Student: The target is an aminoglycoside acetyltransferase from the Terrabacteria group, possibly a single domain of it: MDIRRAQPDDFPYLKPMLLDMGFVDHPAALETRFAHFCADPFHHLFVALRAEERLGYAAVHDYGPHLRSGDRHRTAKLDDLYTRPDARRQGVGRALMRGVEAWAQTAPVRYVFWYANQREAGPAYRAMGYAAQPSGQEGYDFFEIDLGNPDLRLPHALRGS

The starting design is an 82-residue minibinder: SDNMTPAEEREAREQFRLAFGVYNRLDKAFRRGELTPELAREVEALIQETERWLAKFPDAIQGMAAAYMLRQLERMRAVLNS

This is the structural model for those sequences.
């Protein structure tokens, strides 16, 4: 299973996934918006492939540097982690998270955070080794990769590279 | 090389985590079209809390993520008050 950056020509395969994730505003503009996100330096889209079959995607939003502190506390959010229903329970989500972790190790970010439902995606993140924290939101946990804190670093650590 | 103690840094990060979690819930309600007076009050309260937090920690511990959240909340407020 291969993880790579999404490209505009992935759109026909990812469109059904984006629609299934929901909350799609102005769907007539979705293809153009997808292409812009593929090129944007503050958005990072990853696609999971088996041969030429697209099995899922991850979307990361890097909020950029602060004028005064630069990259010291630069933060990104994992906005989406999606696996096709017929490809679930095959390690696609885990492989996508390894891709996000590999990106984070080489990016100027200090933190990557996300929220997950305690009954659905949350158990999967905990099984990957991510530590759940209180979220301020009932039924959801907070998760974080802190690249400056060894205790909150990558659960499947990119050690030895 | 910043003006924050480790305790202040932990406090700022915890406040960001909790505030962004509330924001995530309000954003979902907003996107579902649940444009109620209660949502408007919660959006306003979170704007004020975020502004107080940014004033307390002027180096914006979570970088531009807090600024992004505040900008989105202000857009929600504009719609809810229209």

Where do they meet?

Tutor: The binder's first and third helices lie against target strands carrying Tyr111, Phe113, Tyr115, Phe142 and the acidic Glu144 and Asp146. Target loops add Phe23, Tyr63, His66, Gln133, Pro134 and Arg68, which meets the loop before the binder's third helix. Nothing here is measured: the structures and all effects on binding are computed predictions.

Student: What happens with Arg17→Ala, in the binder's first helix?

Tutor: Arg17 lies against the target's Gln133, Pro134 and Phe142. It hydrogen-bonds to Gln133 and the Pro134 backbone, while its own backbone bonds to Tyr115. Alanine ranks far worse, with no reliable placement on the target. A methyl group presumably cannot replace the long side chain's packing and bonds.

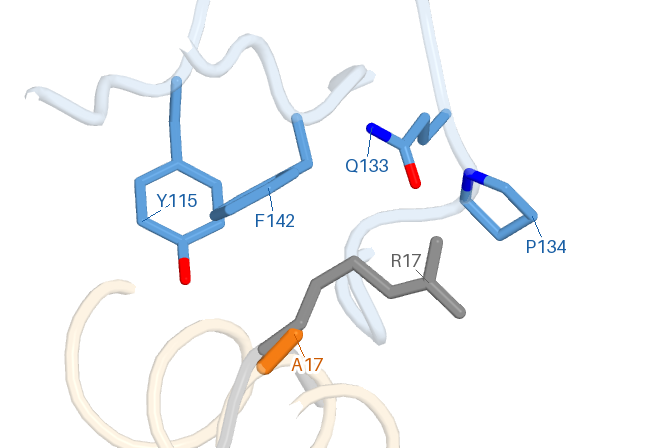
Arg17→Ala laid onto the earlier pose, with the old side chain gray, the new one orange, and target Tyr115, Gln133, Pro134 and Phe142 blue. Here and below, any dashes link polar atoms that lie close in one sampled model; some don't hold up in repeat predictions, and the text doesn't count them.

Student: And Arg17→Lys, facing the same target residues?

Tutor: It scores far below the baseline, which is still the starting design, and the binding mode is uncertain. Positive charge alone seems insufficient. Lysine lacks the flat guanidinium group that lets arginine donate several hydrogen bonds while stacking against neighbors.

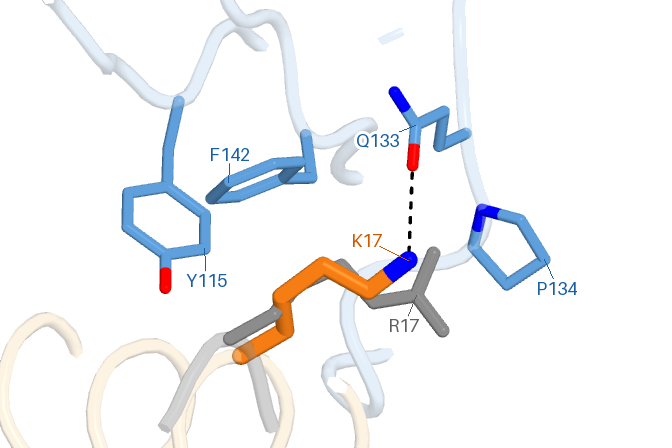
Arg17→Lys beside target Tyr115, Gln133, Pro134 and Phe142.

Student: What about Phe20→Ile, one turn along the helix?

Tutor: Phe20 rests on the target's Lys77, Phe113 and Tyr115. The change ranks far worse, and no dependable complex emerges. Shorter, branched isoleucine probably cannot cover this aromatic patch as a flat ring does, despite being hydrophobic.

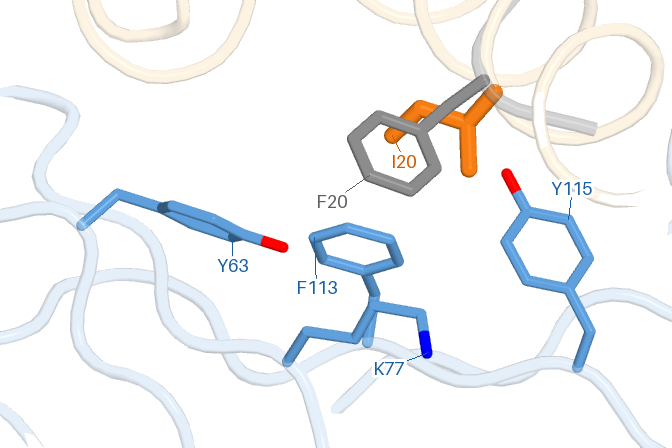
Phe20→Ile laid onto the earlier pose, with target Tyr63, Lys77, Phe113 and Tyr115.

Student: In the binder's loop, how does Asp59→Phe fare?

Tutor: Asp59 forms a salt bridge with target Arg68. Phenylalanine scores far above it, and this design becomes the baseline. Yet the ring only grazes target Arg68 and Ser69, the bridge is gone, and binder Arg25 loses its backbone hydrogen bond to target Gln137. These contacts do not explain the gain.

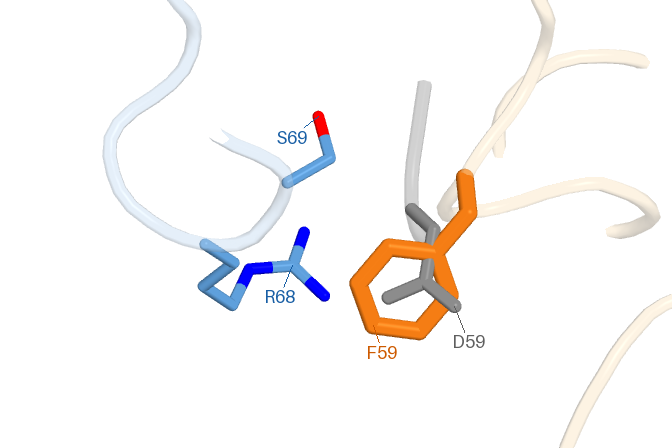
Asp59→Phe beside target Arg68 and Ser69.

Student: With Phe59 in place, what does Arg17→Gln do?

Tutor: Here Arg17 keeps its bonds to target Tyr115 and Pro134 and its packing against Phe142. Glutamine ranks far worse, leaving the binder's position unresolved. Its amide can donate hydrogen bonds, but it may lack the necessary reach or charge.

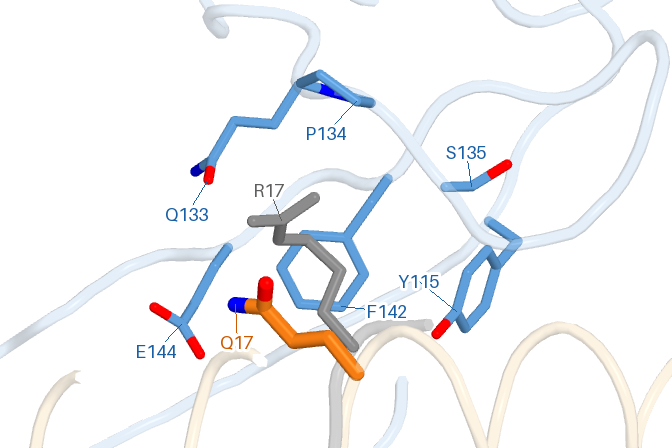
Arg17→Gln among target Tyr115, Gln133, Pro134, Ser135, Phe142 and Glu144.

Student: And Arg17→Trp, starting from those same contacts?

Tutor: That falls far below the baseline, without a trustworthy docking. Tryptophan offers a flat surface and one donor, but its rigid bulk probably cannot follow arginine's path to the target loop.

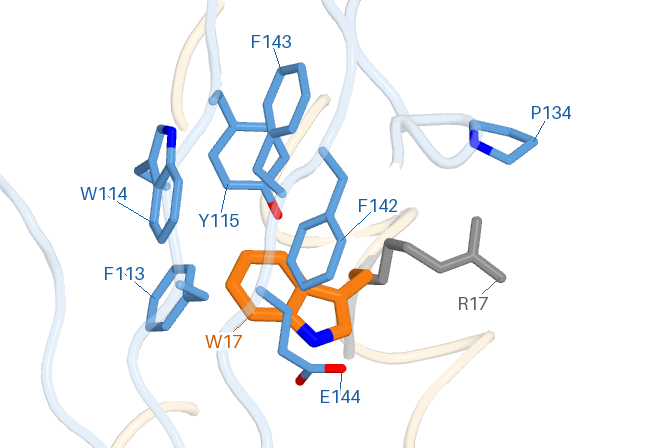
Arg17→Trp laid onto the earlier pose, with target residues including Phe113, Tyr115, Pro134 and Phe142.

Student: What about Gly21→Asn, also in the first helix?

Tutor: The Gly21 backbone hydrogen-bonds to target Tyr115. Asparagine ranks far worse, and the arrangement of the chains becomes unclear. Glycine usually costs a helix some stability, but here it likely permits a close approach that a larger residue obstructs.

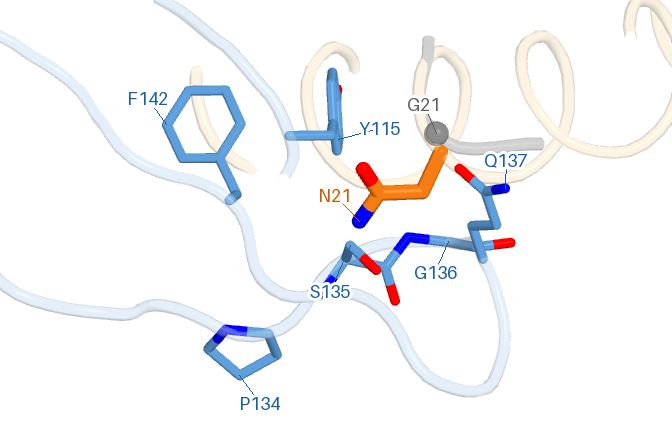
Gly21→Asn laid onto the earlier pose, with target Tyr115, Pro134 through Gln137, and Phe142.

Student: How does Arg17→Ala do on the Phe59 baseline?

Tutor: It replaces the arginine contacting target Tyr115, Pro134 and Phe142, and again scores far below the baseline, with no settled placement. The altered binder loop apparently cannot make up for the missing side chain.

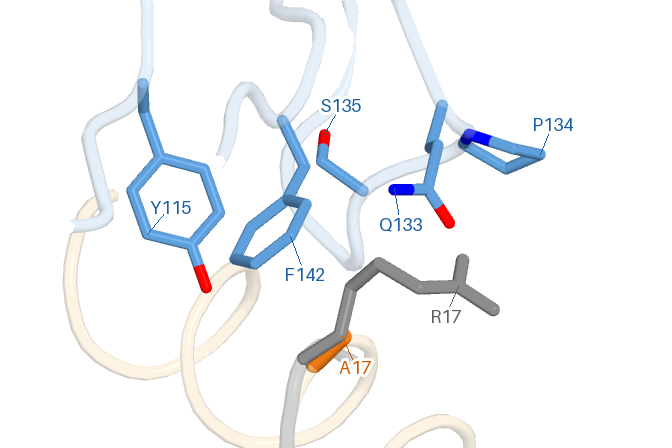
Arg17→Ala laid onto the earlier pose, with target Tyr115, Gln133, Pro134, Ser135 and Phe142.

Student: And Phe20→His, where the ring meets target Lys77, Phe113 and Tyr115?

Tutor: Histidine ranks far worse and gives no convincing complex. Its ring is smaller and more polar. Taken with isoleucine, this suggests that the patch needs a side chain both broad and hydrophobic.

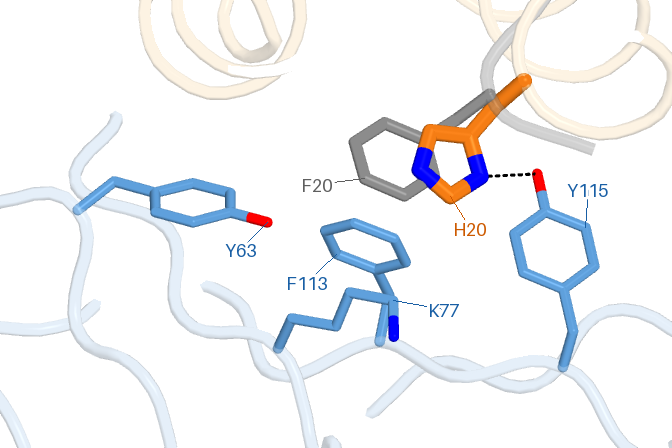
Phe20→His beside target Tyr63, Lys77, Phe113 and Tyr115.

Student: What does Phe16→Tyr do, a turn earlier?

Tutor: Phe16 sits against target Phe113. Tyrosine scores far below the baseline, and its contacts cannot be assigned reliably. The only addition is a hydroxyl, which might crowd the interface or be buried without a partner.

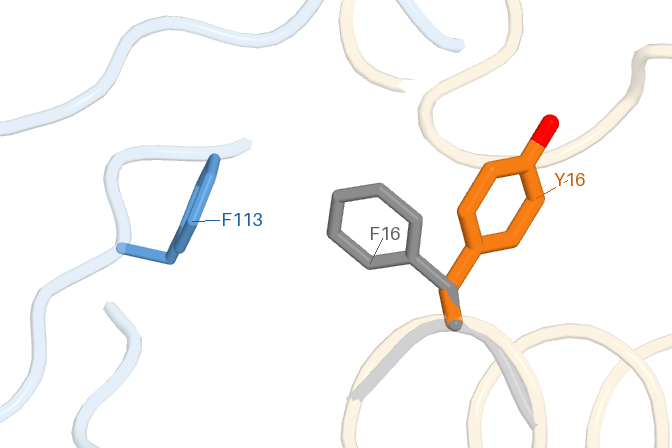
Phe16→Tyr beside target Phe113.

Student: In the binder's third helix, what about Ala65→Leu?

Tutor: Ala65 nestles against target Tyr63 and Thr75. The change ranks far worse. Leucine keeps both contacts and reaches target Phe113 too, so touching more residues is no guarantee of improvement. Its bulk may disturb how the helix settles.

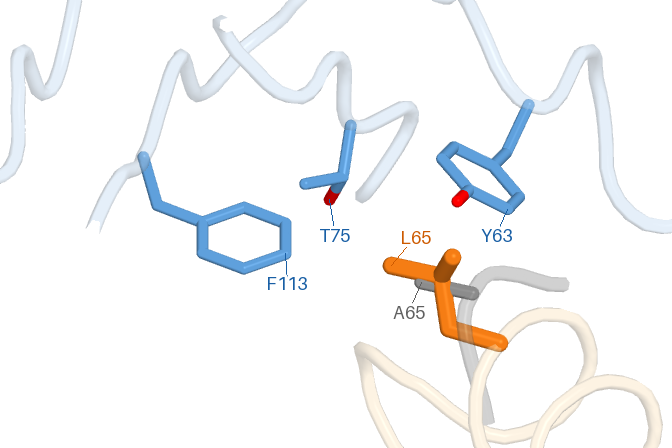
Ala65→Leu beside target Tyr63, Thr75 and Phe113.

Student: And Ala67→Gln, in the same helix?

Tutor: Ala67 has no consistent contact with the target. Glutamine ranks better and joins Phe59 in the baseline. It makes no lasting contact either, so the interface offers no direct explanation. An effect on the binder's own helix or exposed surface is possible.

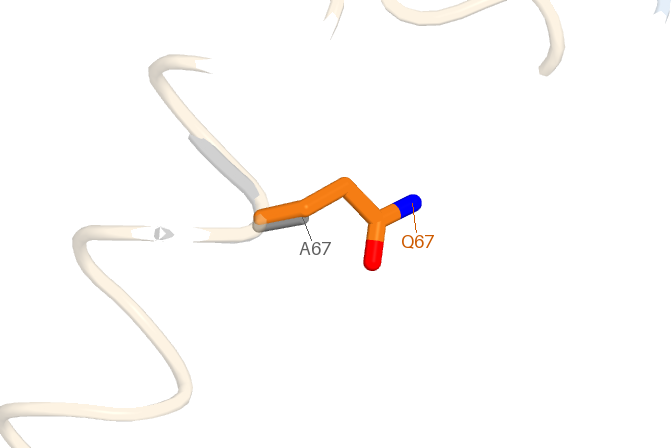
Ala67→Gln, with no target residue near enough to draw.

Student: On that baseline, how does Arg17→Ile fare?

Tutor: Arg17 now bonds to target Tyr115, Gln133 and Pro134 and leans on Phe142. Isoleucine scores far below it, with no clear binding mode. Its side chain cannot hydrogen-bond, and like the other replacements it probably misses arginine's combination of length and donor geometry.

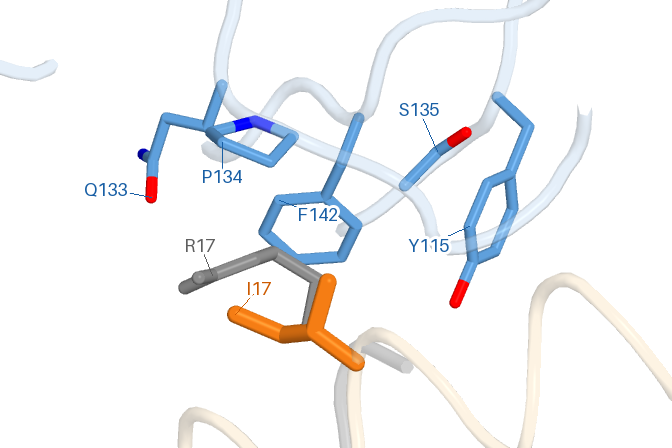
Arg17→Ile among target Tyr115, Gln133, Pro134, Ser135 and Phe142.

Student: What happens with Phe59→Asp, restoring the original loop residue?

Tutor: Phe59 only brushes target His66 and Arg68 at this point. Aspartate ranks better and is carried forward with Gln67. The salt bridge to Arg68 returns. Binder Ile61 gains a backbone hydrogen bond to target Thr75 and packing against target Arg110, and binder Lys28 meets target Phe23. Meanwhile, binder Arg13 and Met64 lose their packing against target Tyr111 and Tyr63, respectively.

Better anchoring of the loop may contribute. But the opposite swap also ranks better when Ala67 is present, so these rounds establish no general preference at position 59.

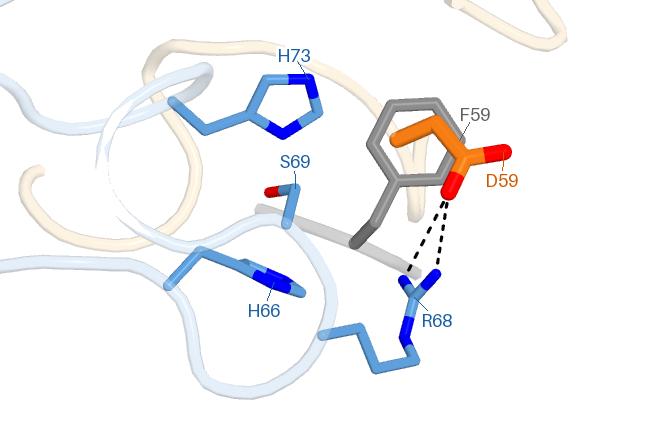
Phe59→Asp beside target His66, Arg68, Ser69 and His73.

Student: What about Gly21→Pro, where the backbone bonds to target Tyr115?

Tutor: It scores far below the new baseline, and the binder has no dependable position. Proline lacks the amide hydrogen a helix uses and may kink it. Like asparagine, it also adds bulk where there seems to be little room.

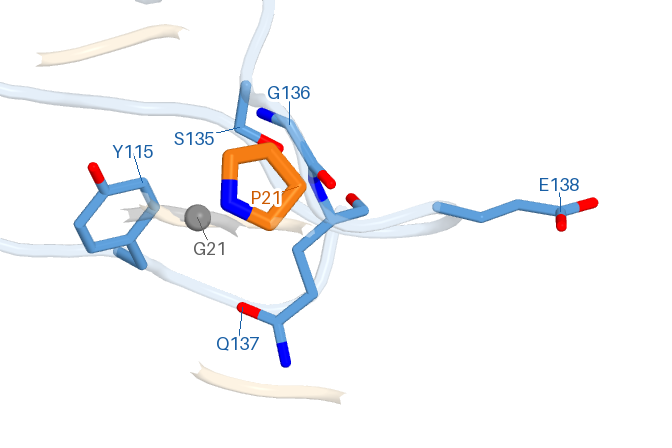
Gly21→Pro laid onto the earlier pose, with target Tyr115 and Ser135 through Glu138.

Student: And Met64→Pro, early in the third helix?

Tutor: Met64 lies against target His66. Proline probably ranks worse, so methionine stays. The proline touches target Tyr63, Gly64 and His66, but binder Ile61 loses its hold on target Thr75 and Arg110. Binder Arg13 also trades its bridge to target Asp146 for packing and a hydrogen bond with target Tyr111. A shift in seating may cost more than the local contacts repay.

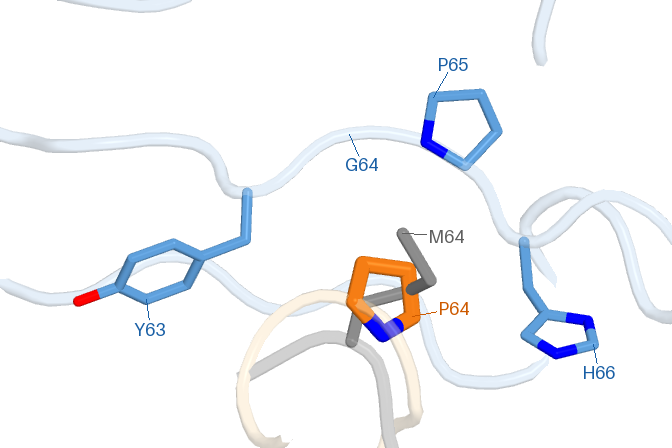
Met64→Pro beside target Tyr63, Gly64, Pro65 and His66.

Student: What does Arg13→Val do in the first helix?

Tutor: Arg13 forms salt bridges with target Glu144 and Asp146, while sitting near the target's similarly charged Arg110. Valine ranks far worse and yields no reliable complex. The bridges it cannot make likely matter more than any repulsion it relieves.

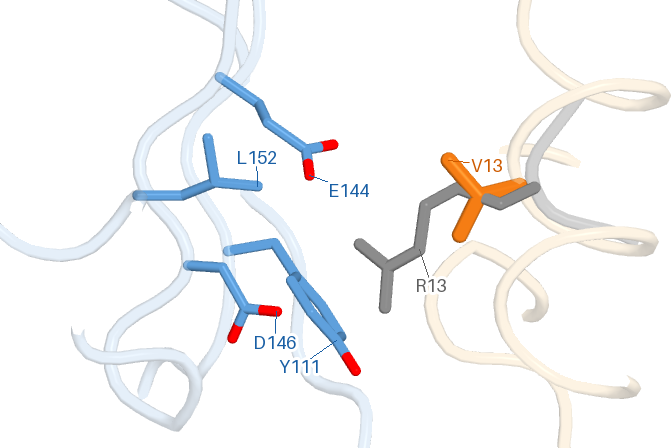
Arg13→Val beside target Tyr111, Glu144, Asp146 and Leu152.

Student: How about Ala65→Phe?

Tutor: In this baseline, Ala65 touches target Tyr63 and Phe113. Phenylalanine scores far below it, with the docking left uncertain. As with leucine, limited space is the likely problem, even among aromatic neighbors.

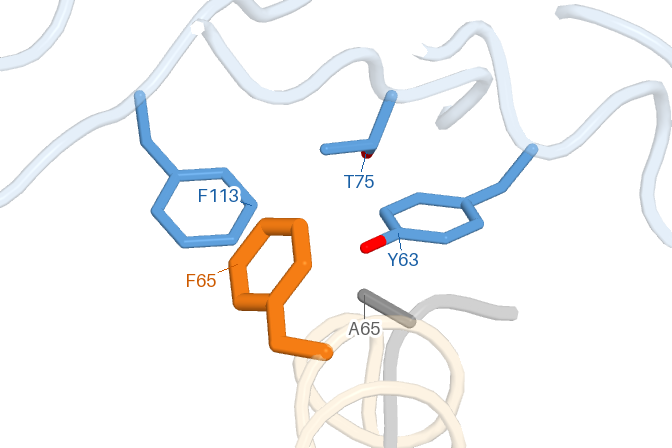
Ala65→Phe beside target Tyr63, Thr75 and Phe113.

Student: Which design is best overall?

Tutor: The one with Gln67 and the restored Asp59: SDNMTPAEEREAREQFRLAFGVYNRLDKAFRRGELTPELAREVEALIQETERWLAKFPDAIQGMAAQYMLRQLERMRAVLNS

It ranks far better than the start, and its interface is predicted with confidence. The only net change is Ala67→Gln, whose benefit no direct target contact explains.

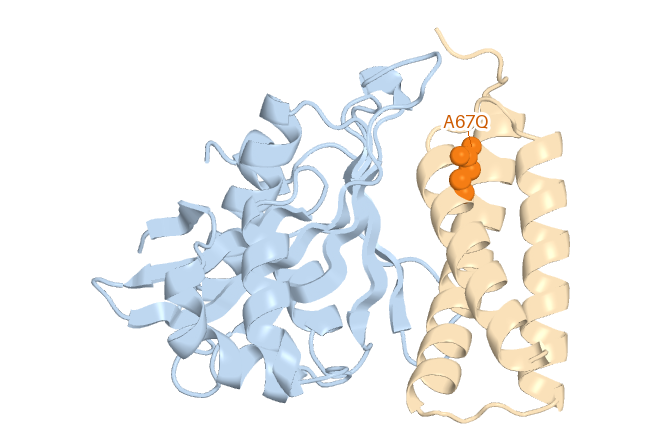
The final complex, with the target pale blue, the binder pale orange and binder Gln67 as orange spheres.

Student: So what does this target want from a binder?

Tutor: The predictions favor a first helix with arginine at 13 for target Glu144 and Asp146, and arginine at 17 for target Gln133, Pro134 and Phe142. They favor phenylalanines at 16 and 20 over the target's aromatic patch around Phe113, and glycine at 21 beside target Tyr115. In the third helix, they favor a small alanine at 65 and glutamine at 67, away from direct contact.

In the best model, binder Asp59 pairs with target Arg68, though that preference may depend on context. Binder Lys28, Arg31, Ile61 and Tyr68 add contacts whose importance is untested. The changes to avoid are replacing either arginine at 13 or 17, making the rings at 16 or 20 more polar, shrinking 20, adding bulk at 21 or 65, and probably putting proline at 64.